# Reshaping an antibody against a ubiquitin-like domain

The target is a ubiquitin-like domain-containing protein from Pancrustacea: MSVYLMLRRMKITMFTDATESTKVSELKRIIQGLTKVEPDNQRLLTEDNRVMEDDCPLSDYGLTSATAKAQSPASLSLAFRMGKWRI

The starting binder is an antibody Fv, with heavy and light variable domains: VH: EVKLVESGGGLVKPGGSLKLSCAASGFTFSDYAYSWVRQSPEKRLEWVAEVMYDYNVSYYPDTVTGRFTISRDNAKNILYLEMSSLRSEDTAMYYCTRIATLEGGYRVLEYWGQGTLVTVSA VL: DILLTQSPASLSASVGETVTITCRASENIGNYLAWYQQKQGKSPQLLVYNANKLAEGVPSRFSGSGSDTQFSLKINTLQPEDFGTYYCQHNFFLELTFGGGTKLEIK

Computed backbone of the complex, before any changes:
């Protein structure tokens, strides 16, 4: 049910939780609230560098309550577009 | 009156652990985000943790990731910082701060407590 | 890393003088810069946000200016209570950094 995430950009690590059915676009809205970066200028990547699509749930990327636990959260990368995409 | 009061600082040995508290009053605690900022003996300021009000979101710089945990208790109006694997470079005055929701949504540290001193020494 | 370099590191000035301190960012941070004042023995307090907007209760003798990589804090008609250390800070794209501080001593 709960999915625990560790999002990394540059030298900052963000911890958050979600659900298996949470869409990638929903995570981008949370990040928009923190950073004021529009979701269209955000890119979330899996640990193996697949770009995550807005309309897909986290479970499409193997992020489940069994694989992304509070004591062992799943790692994602975050990139912003500032002219070009930057991680 | 907005009031933030830190406690729990003290002397600890390297590798030790400590839990800081910040008691808040004079405003609705659950409406805000909070940070911990530390000031070294050399007077350098470093942000070390932040927790959001609406989401179970926290974030940290690399200097403390994996060692420090920020948390909040909205029922008790207390912000916490759990510190483990402490090092001498963690010696600092630790301030809790309330994050401002100022025009433009810029993240600023509007209110600061008086601080609690953490000394890490053999 | 976006570094903030403050100058000067310290200065002395007389009551009634006008002083300017600067903050240079290593990358363009737009207007995402704040200024804090720390009086001796006390915690920092917010003075300026968004580069040029005064926080509530801050006297109008303080003003902030600049954008992108160059920022200044100006204190007109310096008062005895303005003694202390001034810090700039950015919060650009989750990266949060303070400048090294400028210590202002009153002659």
């Amino acid at each position: 049910m709960s999915v625990y995430l560790m999002l990394r950009r540059m030298k900052i690590t963000m911890f958050t939780d979600a659900t298996e059915s949470t869409k990638v676009s929903e995570l981008k809205r949370i990040i928009q609230g923190l950073t004021k970066v529009e979701p269209d200028n955000q890119r979330l990547l899996t640990e193996d560098n697949r770009v995550m699509e807005d309309d897909c749930p986290l479970s499409d990327y193997g992020l489940t309550s069994a694989t992304a636990k509070a004591q062992s959260p799943a790692s994602l990368s975050l990139a912003f577009r500032m002219g070009k995409w930057r991680i | 009156e907005v009031k933030l009061v830190e406690s729990g600082g003290g002397l600890v040995k390297p590798g030790g652990s400590l839990k800081l508290s910040c008691a808040a009053s004079g405003f609705t605690f659950s409406d805000y985000a909070y940070s911990w900022v530390r000031q070294s003996p050399e007077k350098r300021l470093e942000w070390v943790a932040e927790v959001m009000y609406d989401y179970n979101v926290s974030y940290y710089p690399d200097t403390v990731t994996g060692r420090f945990t920020i948390s909040r208790d909205n029922a008790k109006n207390i912000l916490y910082l759990e510190m483990s694997s402490l090092r001498s470079e963690d010696t600092a005055m630790y301030y809790c701060t309330r994050i401002a929701t100022l025009e433009g949504g810029y993240r600023v540290l509007e209110y600061w407590g008086q601080g609690t001193l953490v000394t890490v020494s053999a | 890393d976006i570094l903030l370099t403050q100058s000067p590191a310290s200065l002395s000035a007389s009551v009634g003088e006008t002083v300017t301190i600067t903050c240079r960012a290593s990358e363009n941070i737009g207007n995402y810069l704040a200024w804090y004042q720390q009086k001796q023995g006390k915690s920092p307090q917010l003075l300026v946000y968004n580069a040029n907007k005064l926080a509530e209760g801050v006297p109008s003798r303080f003003s902030g200016s600049g954008s992108d990589t160059q920022f200044s804090l100006k204190i007109n008609t310096l008062q005895p209570e303005d003694f202390g250390t001034y810090y700039c800070q950015h919060n650009f794209f989750l990266e949060l950094t303070f400048g090294g501080g400028t210590k202002l001593e009153i002659k």

Numbering runs sequentially along each chain, and binder residues are labelled heavy or light. All structures and binding outcomes here are computed, with no experiment behind them.

The site centres on a target strand running from Ile12 to Asp17. Around it lie the target's helical residues Ile30, Leu34 and Thr35, its hydrophobic Val37, Phe80 and Met82, and its positively charged Arg8, Lys11, Lys36 and Arg86. In the starting model, heavy CDR-H2 and the adjoining framework pair with the strand through backbone hydrogen bonds, while light CDR-L3 covers the hydrophobic patch.

Each variant is built on the best design so far and compared with it.

## 1. What does heavy p.Ser58Phe + heavy p.Tyr59Gly + light p.Glu27Gln do?

Prediction: Modelled binding is far weaker, and the starting design stays. Originally, heavy Ser58 pairs with the backbone of target Phe15, heavy Tyr59 rests against target Ile12 and Met14, and light Glu27 forms a salt bridge with target Arg86. The variant cannot be placed reliably. Losing the tyrosine ring is a plausible cause, though the changes cannot be separated.

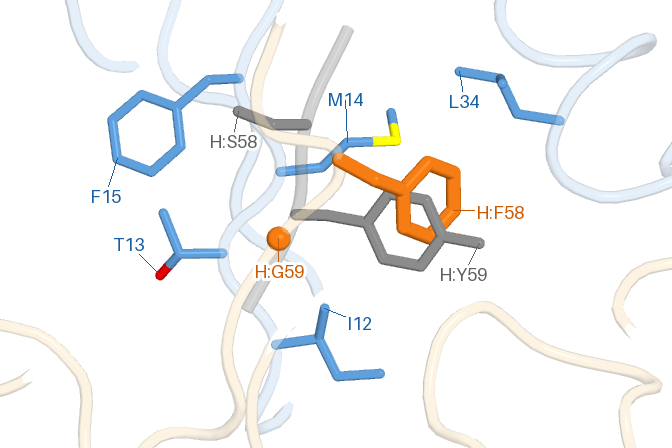
Heavy p.Ser58Phe + heavy p.Tyr59Gly near target Ile12, Met14 and Phe15, with old side chains gray, new ones orange and target residues blue. Dashes in these pictures mark polar contacts in a single prediction; the description keeps to bonds found in a majority of the models.

## 2. How does heavy p.Ser58Asn + heavy p.Gly105Asp + light p.Glu95Ile fare?

Prediction: The predicted effect is negative, so the changes are dropped. Besides altering heavy Ser58, they replace heavy Gly105, which grazes target Lys36, and light Glu95, which brushes target Met10 and Ile12. No dependable complex emerges, and these faint contacts do not explain the loss.

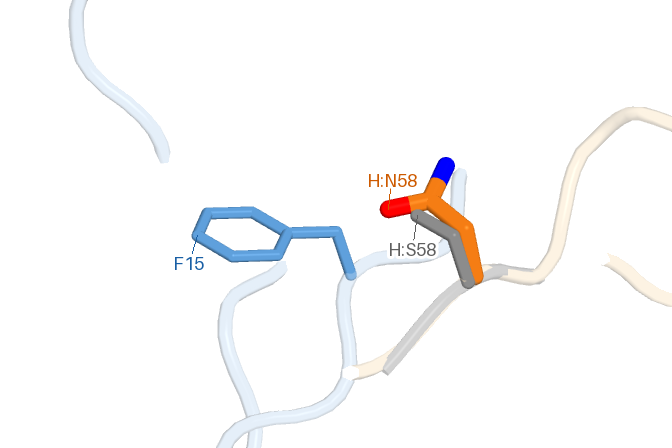
Heavy p.Ser58Asn beside target Phe15.

## 3. What happens with heavy p.Ser58Thr alone?

Prediction: Computed binding is about the same, and serine stays. Threonine makes the same hydrogen bond to target Phe15. That bond joins backbone to backbone, which probably explains why an extra methyl group matters little.

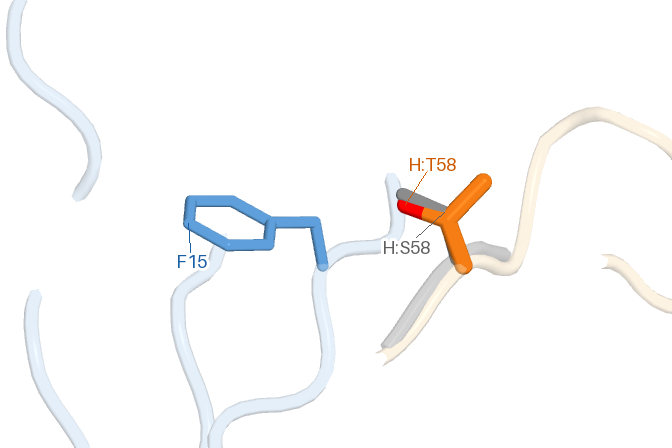
Heavy p.Ser58Thr beside target Phe15.

## 4. What follows from heavy p.Val57Gly + light p.Phe92Trp?

Prediction: The pair has a large negative predicted effect and is set aside. Heavy Val57 originally touches target Met14, and light Phe92 touches target Met82; the new contacts are uncertain. Glycine may both remove packing and loosen CDR-H2, but this variant isolates neither change.

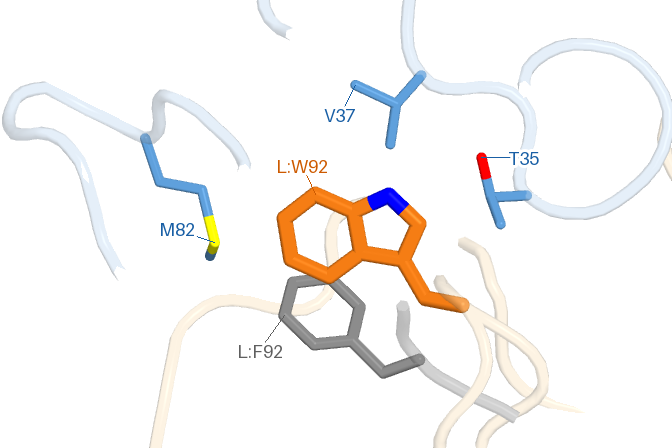
Light p.Phe92Trp with target Thr35, Val37 and Met82.

## 5. How does heavy p.Asn56Asp + light p.Phe92Asn compare?

Prediction: Predicted binding is much weaker, and neither change is kept. Heavy Asn56 hydrogen-bonds to target Asp17, so aspartate would bring like charges together. At light 92, asparagine would offer target Met82 a small polar group in place of a ring. Either could hurt, but there is no trustworthy bound model to check.

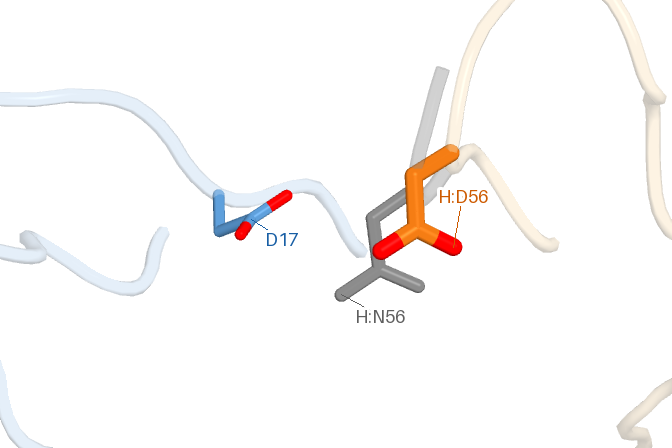
Heavy p.Asn56Asp beside target Asp17.

## 6. What does heavy p.Tyr55Gly do?

Prediction: The predicted effect is strongly negative, so tyrosine stays. This CDR-H2 residue lies against target Ile30, and with glycine the binder finds no convincing placement. The cost may come from lost packing, a more flexible loop, or both.

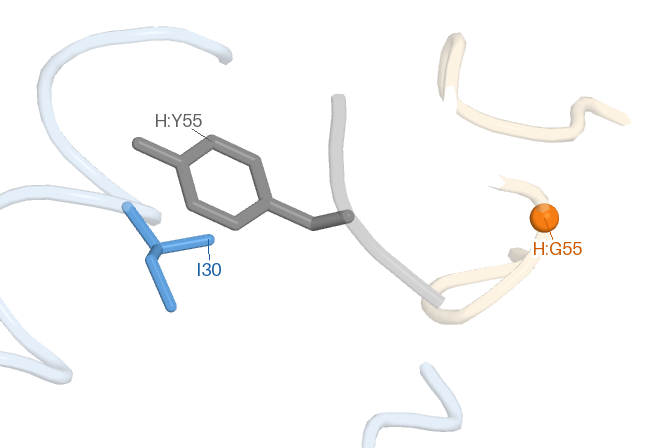
Heavy p.Tyr55Gly near target Ile30, with the variant laid onto the earlier design's pose.

## 7. What about heavy p.Tyr55Trp + heavy p.Tyr59His?

Prediction: Binding is predicted to be far weaker, and both changes are discarded. Tryptophan adds bulk where heavy Tyr55 meets target Ile30, while histidine offers target Ile12 and Met14 a smaller, more polar ring. Crowding and poorer hydrophobic cover are both possible, though the new arrangement is unresolved.

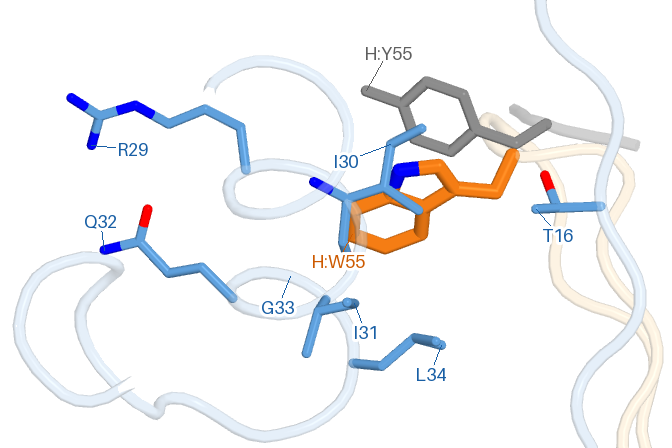
Heavy p.Tyr55Trp overlaid on the earlier design's pose, near target Thr16 and Arg29 through Leu34.

## 8. How does heavy p.Tyr34Met + light p.Phe92Trp fare?

Prediction: Predicted binding is stronger, making this the best design so far. Light Trp92 keeps the contact with target Met82, and its broader ring may suit that flexible, sulfur-containing side chain. Heavy 34, in CDR-H1, has no consistent target contact before or after. Elsewhere, heavy Asn56 gains a backbone hydrogen bond to target Thr16.

Neither change can take sole credit. However, light Trp92 also appears in variant 4, which now points to heavy Gly57 as the likelier problem there.

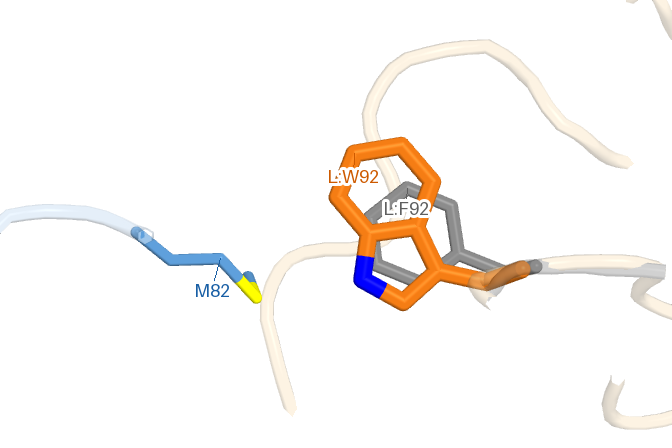
Light p.Phe92Trp beside target Met82.

## 9. What happens with light p.Phe93Ile?

Prediction: The predicted effect is positive, and isoleucine is carried forward. This CDR-L3 position still touches target Phe80 and Met82, but trades target Val37 for Thr35. A compact, branched side chain may fit this patch more comfortably than a flat ring.

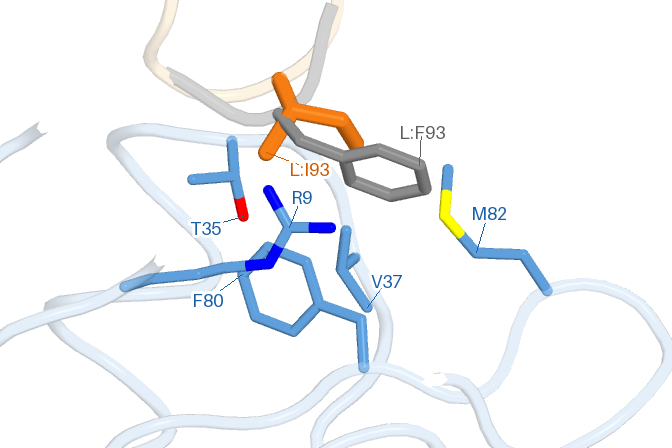
Light p.Phe93Ile among target Thr35, Val37, Phe80 and Met82.

## 10. How does heavy p.Ser58Asn + heavy p.Tyr59Phe compare?

Prediction: Modelled binding is essentially unchanged, and the pair is not adopted. Heavy Asn58 keeps the backbone bond to target Phe15. Heavy Phe59 retains target Ile12 and Met14 and adds Leu34, while heavy Asn56 loses its bond to target Thr16. The tyrosine hydroxyl looks dispensable, and heavy Asn58 alone seems unlikely to explain variant 2.

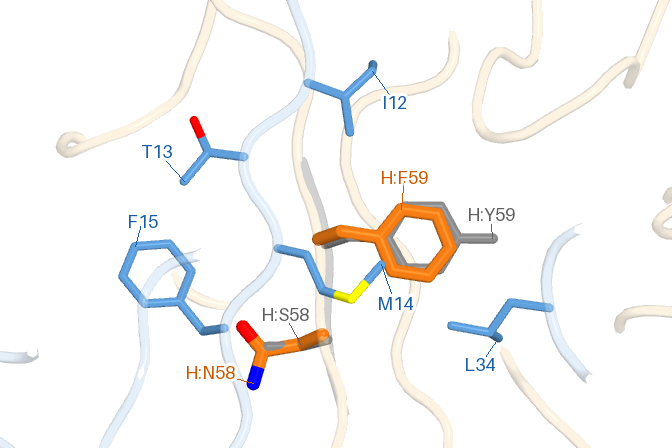
Heavy p.Ser58Asn + heavy p.Tyr59Phe with target Ile12, Met14, Phe15 and Leu34.

## 11. What does heavy p.Ser58Tyr + heavy p.Thr101Arg + light p.Ile93Leu do?

Prediction: Together they give stronger predicted binding, and all three are kept. Heavy Tyr58 preserves the backbone bond and adds packing against target Phe15. Light Leu93 holds target Phe80 and Met82 but lets go of Thr35. Heavy 101, in CDR-H3, makes no lasting target contact as either residue. The new aromatic packing is an appealing explanation, but it is not isolated.

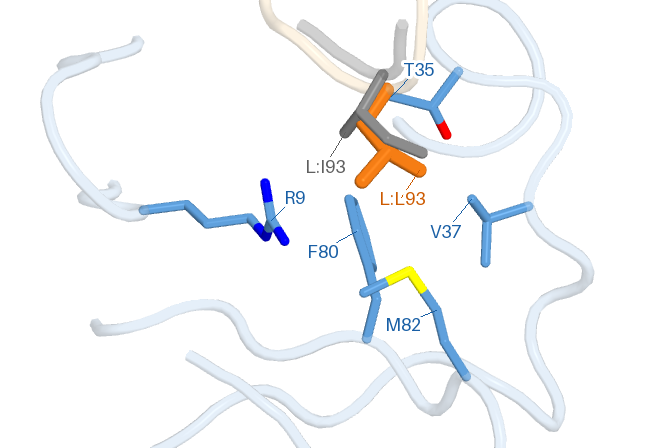
Light p.Ile93Leu among target Thr35, Val37, Phe80 and Met82.

## 12. What follows from heavy p.Tyr59Lys + heavy p.Arg107His + light p.Glu95Arg?

Prediction: Computed binding is much weaker, leaving variant 11 the best design so far. Beforehand, heavy Arg107 only skims target Leu34, as light Glu95 does target Met10 and Ile12. Heavy Tyr59 sits against target Ile12 and Met14, where lysine would put a charge on a greasy surface. That mismatch is a reasonable suspect, though the variant yields no reliable complex.

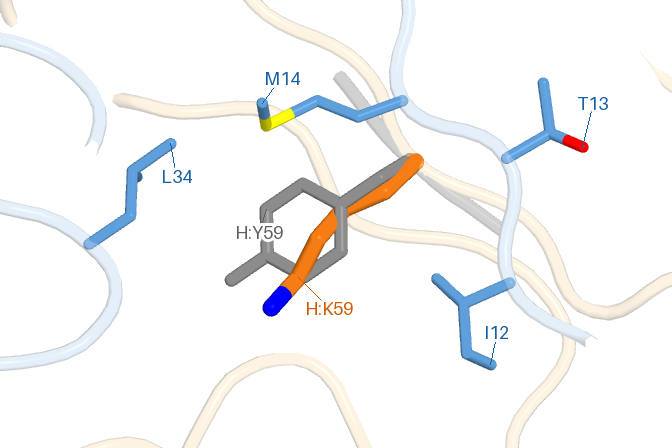
Heavy p.Tyr59Lys with target Ile12, Met14 and Leu34.

## 13. What about heavy p.Asn56Thr + light p.Asn31Asp?

Prediction: A large negative predicted effect rules out this pair. Heavy Asn56 hydrogen-bonds to target Thr16 and Asp17, whereas light Asn31, in CDR-L1, has no regular target partner. The new contacts cannot be assigned, but threonine may lack the reach and geometry of the amide at heavy 56.

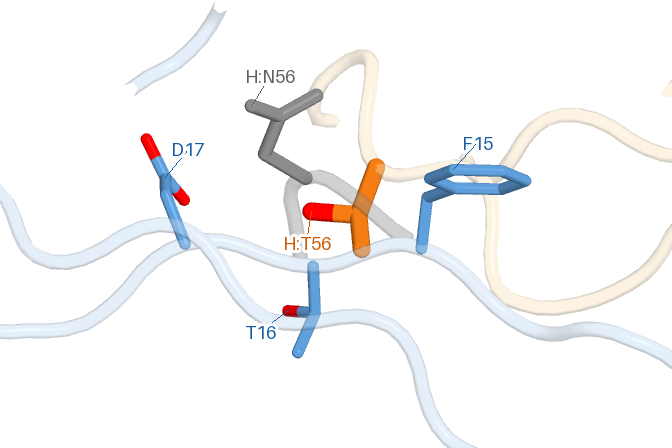
Heavy p.Asn56Thr superimposed on the earlier design's pose, beside target Phe15, Thr16 and Asp17.

## 14. What happens with heavy p.Tyr106Asn?

Prediction: The predicted effect is roughly neutral, and the change is not kept. Heavy Tyr106, in CDR-H3, leans on target Lys36, and asparagine gives up that contact. It apparently contributes little.

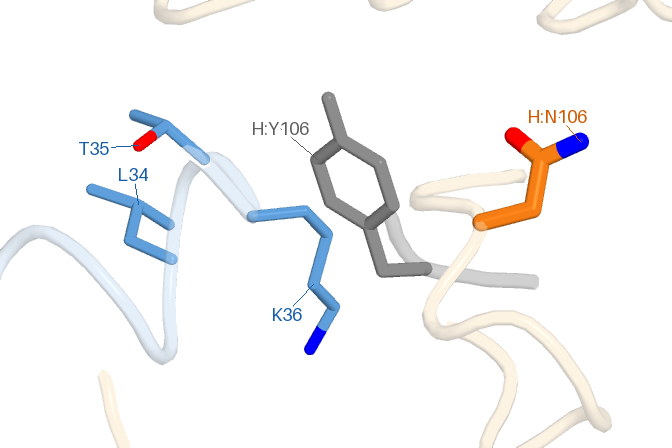
Heavy p.Tyr106Asn near target Leu34, Thr35 and Lys36.

## 15. How does heavy p.Tyr58Thr compare?

Prediction: Expected binding hardly moves, so tyrosine stays. Threonine keeps the backbone bond to target Phe15 but loses the packing against it. This suggests that the ring at heavy 58 is not the main source of the gain in variant 11.

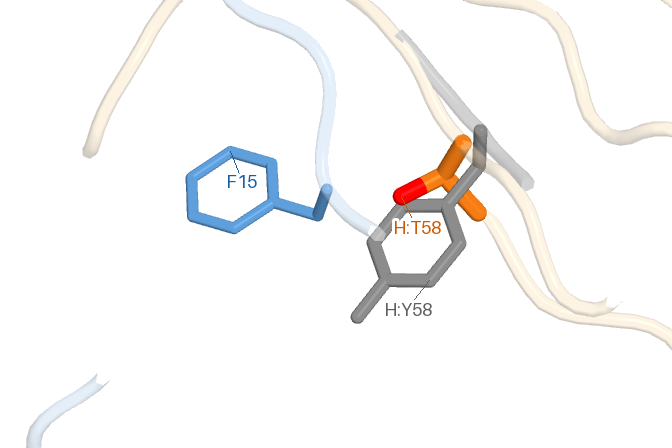
Heavy p.Tyr58Thr beside target Phe15.

## 16. What does heavy p.Tyr59Trp + heavy p.Tyr106Asp do?

Prediction: Binding is predicted to be stronger, and both changes are kept. Heavy Trp59 covers target Ile12 and Met14 and extends to Leu34. Heavy Asp106 loses the contact with target Lys36, and heavy Tyr55 no longer rests on target Ile30.

The larger ring may bridge strand and helix more fully. Still, heavy Phe59 also reaches target Leu34 in variant 10 without a gain, and a contribution from heavy Asp106 cannot be excluded.

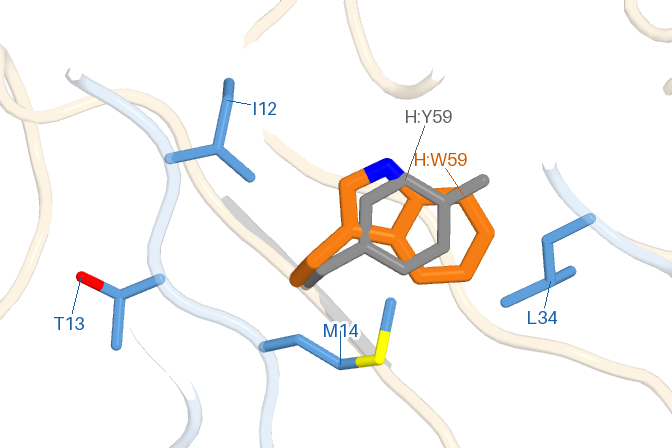
Heavy p.Tyr59Trp with target Ile12, Met14 and Leu34.

## The resulting design

Variant 16 is the overall best, with far stronger predicted binding than the start and a confidently modelled interface. Its heavy chain carries p.Tyr34Met + p.Ser58Tyr + p.Tyr59Trp + p.Thr101Arg + p.Tyr106Asp, and its light chain carries p.Phe92Trp + p.Phe93Leu.

Its sequence is: VH: EVKLVESGGGLVKPGGSLKLSCAASGFTFSDYAMSWVRQSPEKRLEWVAEVMYDYNVYWYPDTVTGRFTISRDNAKNILYLEMSSLRSEDTAMYYCTRIARLEGGDRVLEYWGQGTLVTVSA VL: DILLTQSPASLSASVGETVTITCRASENIGNYLAWYQQKQGKSPQLLVYNANKLAEGVPSRFSGSGSDTQFSLKINTLQPEDFGTYYCQHNWLLELTFGGGTKLEIK

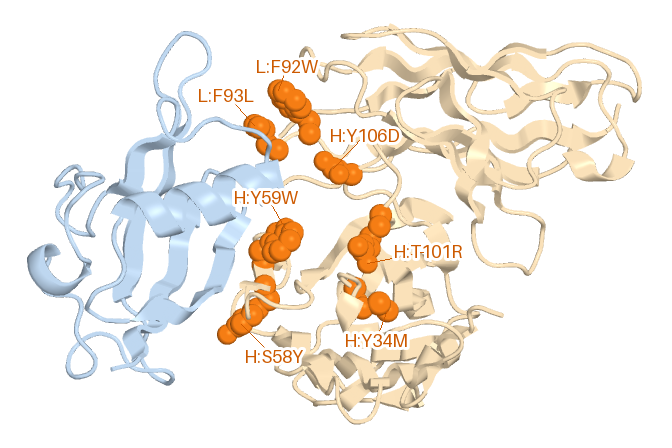
The whole final complex, with the target pale blue, the binder pale orange and side chains that differ from the start as orange spheres.

## What this target wants from a binder

The predictions favor backbone pairing along the target strand, flanked by hydrophobic packing. Heavy 58 and heavy Tyr60 pair with target Phe15 and Thr13, and heavy 58 accepts serine, threonine, asparagine or tyrosine. Heavy 59 suits a large, mostly nonpolar aromatic ring over target Ile12, Met14 and Leu34. Around target Phe80 and Met82, the models favor an aromatic residue at light 92 and isoleucine or leucine at light 93.

The favored design also retains heavy Asn56 against target Asp17, and hydrophobic contacts from heavy Trp47, Met52 and Val57 and light Leu94. Salt bridges join heavy Asp62, light Asp1 and light Glu27 to target Arg8, Lys11 and Arg86, respectively. None of these residues is tested alone.

The clearest change to avoid is glycine at heavy 55, even though that position's contact with target Ile30 appears dispensable. On evidence from combined changes only, the predictions also argue against glycine at heavy 57, glycine, histidine or lysine at heavy 59, aspartate or threonine at heavy 56, and asparagine at light 92.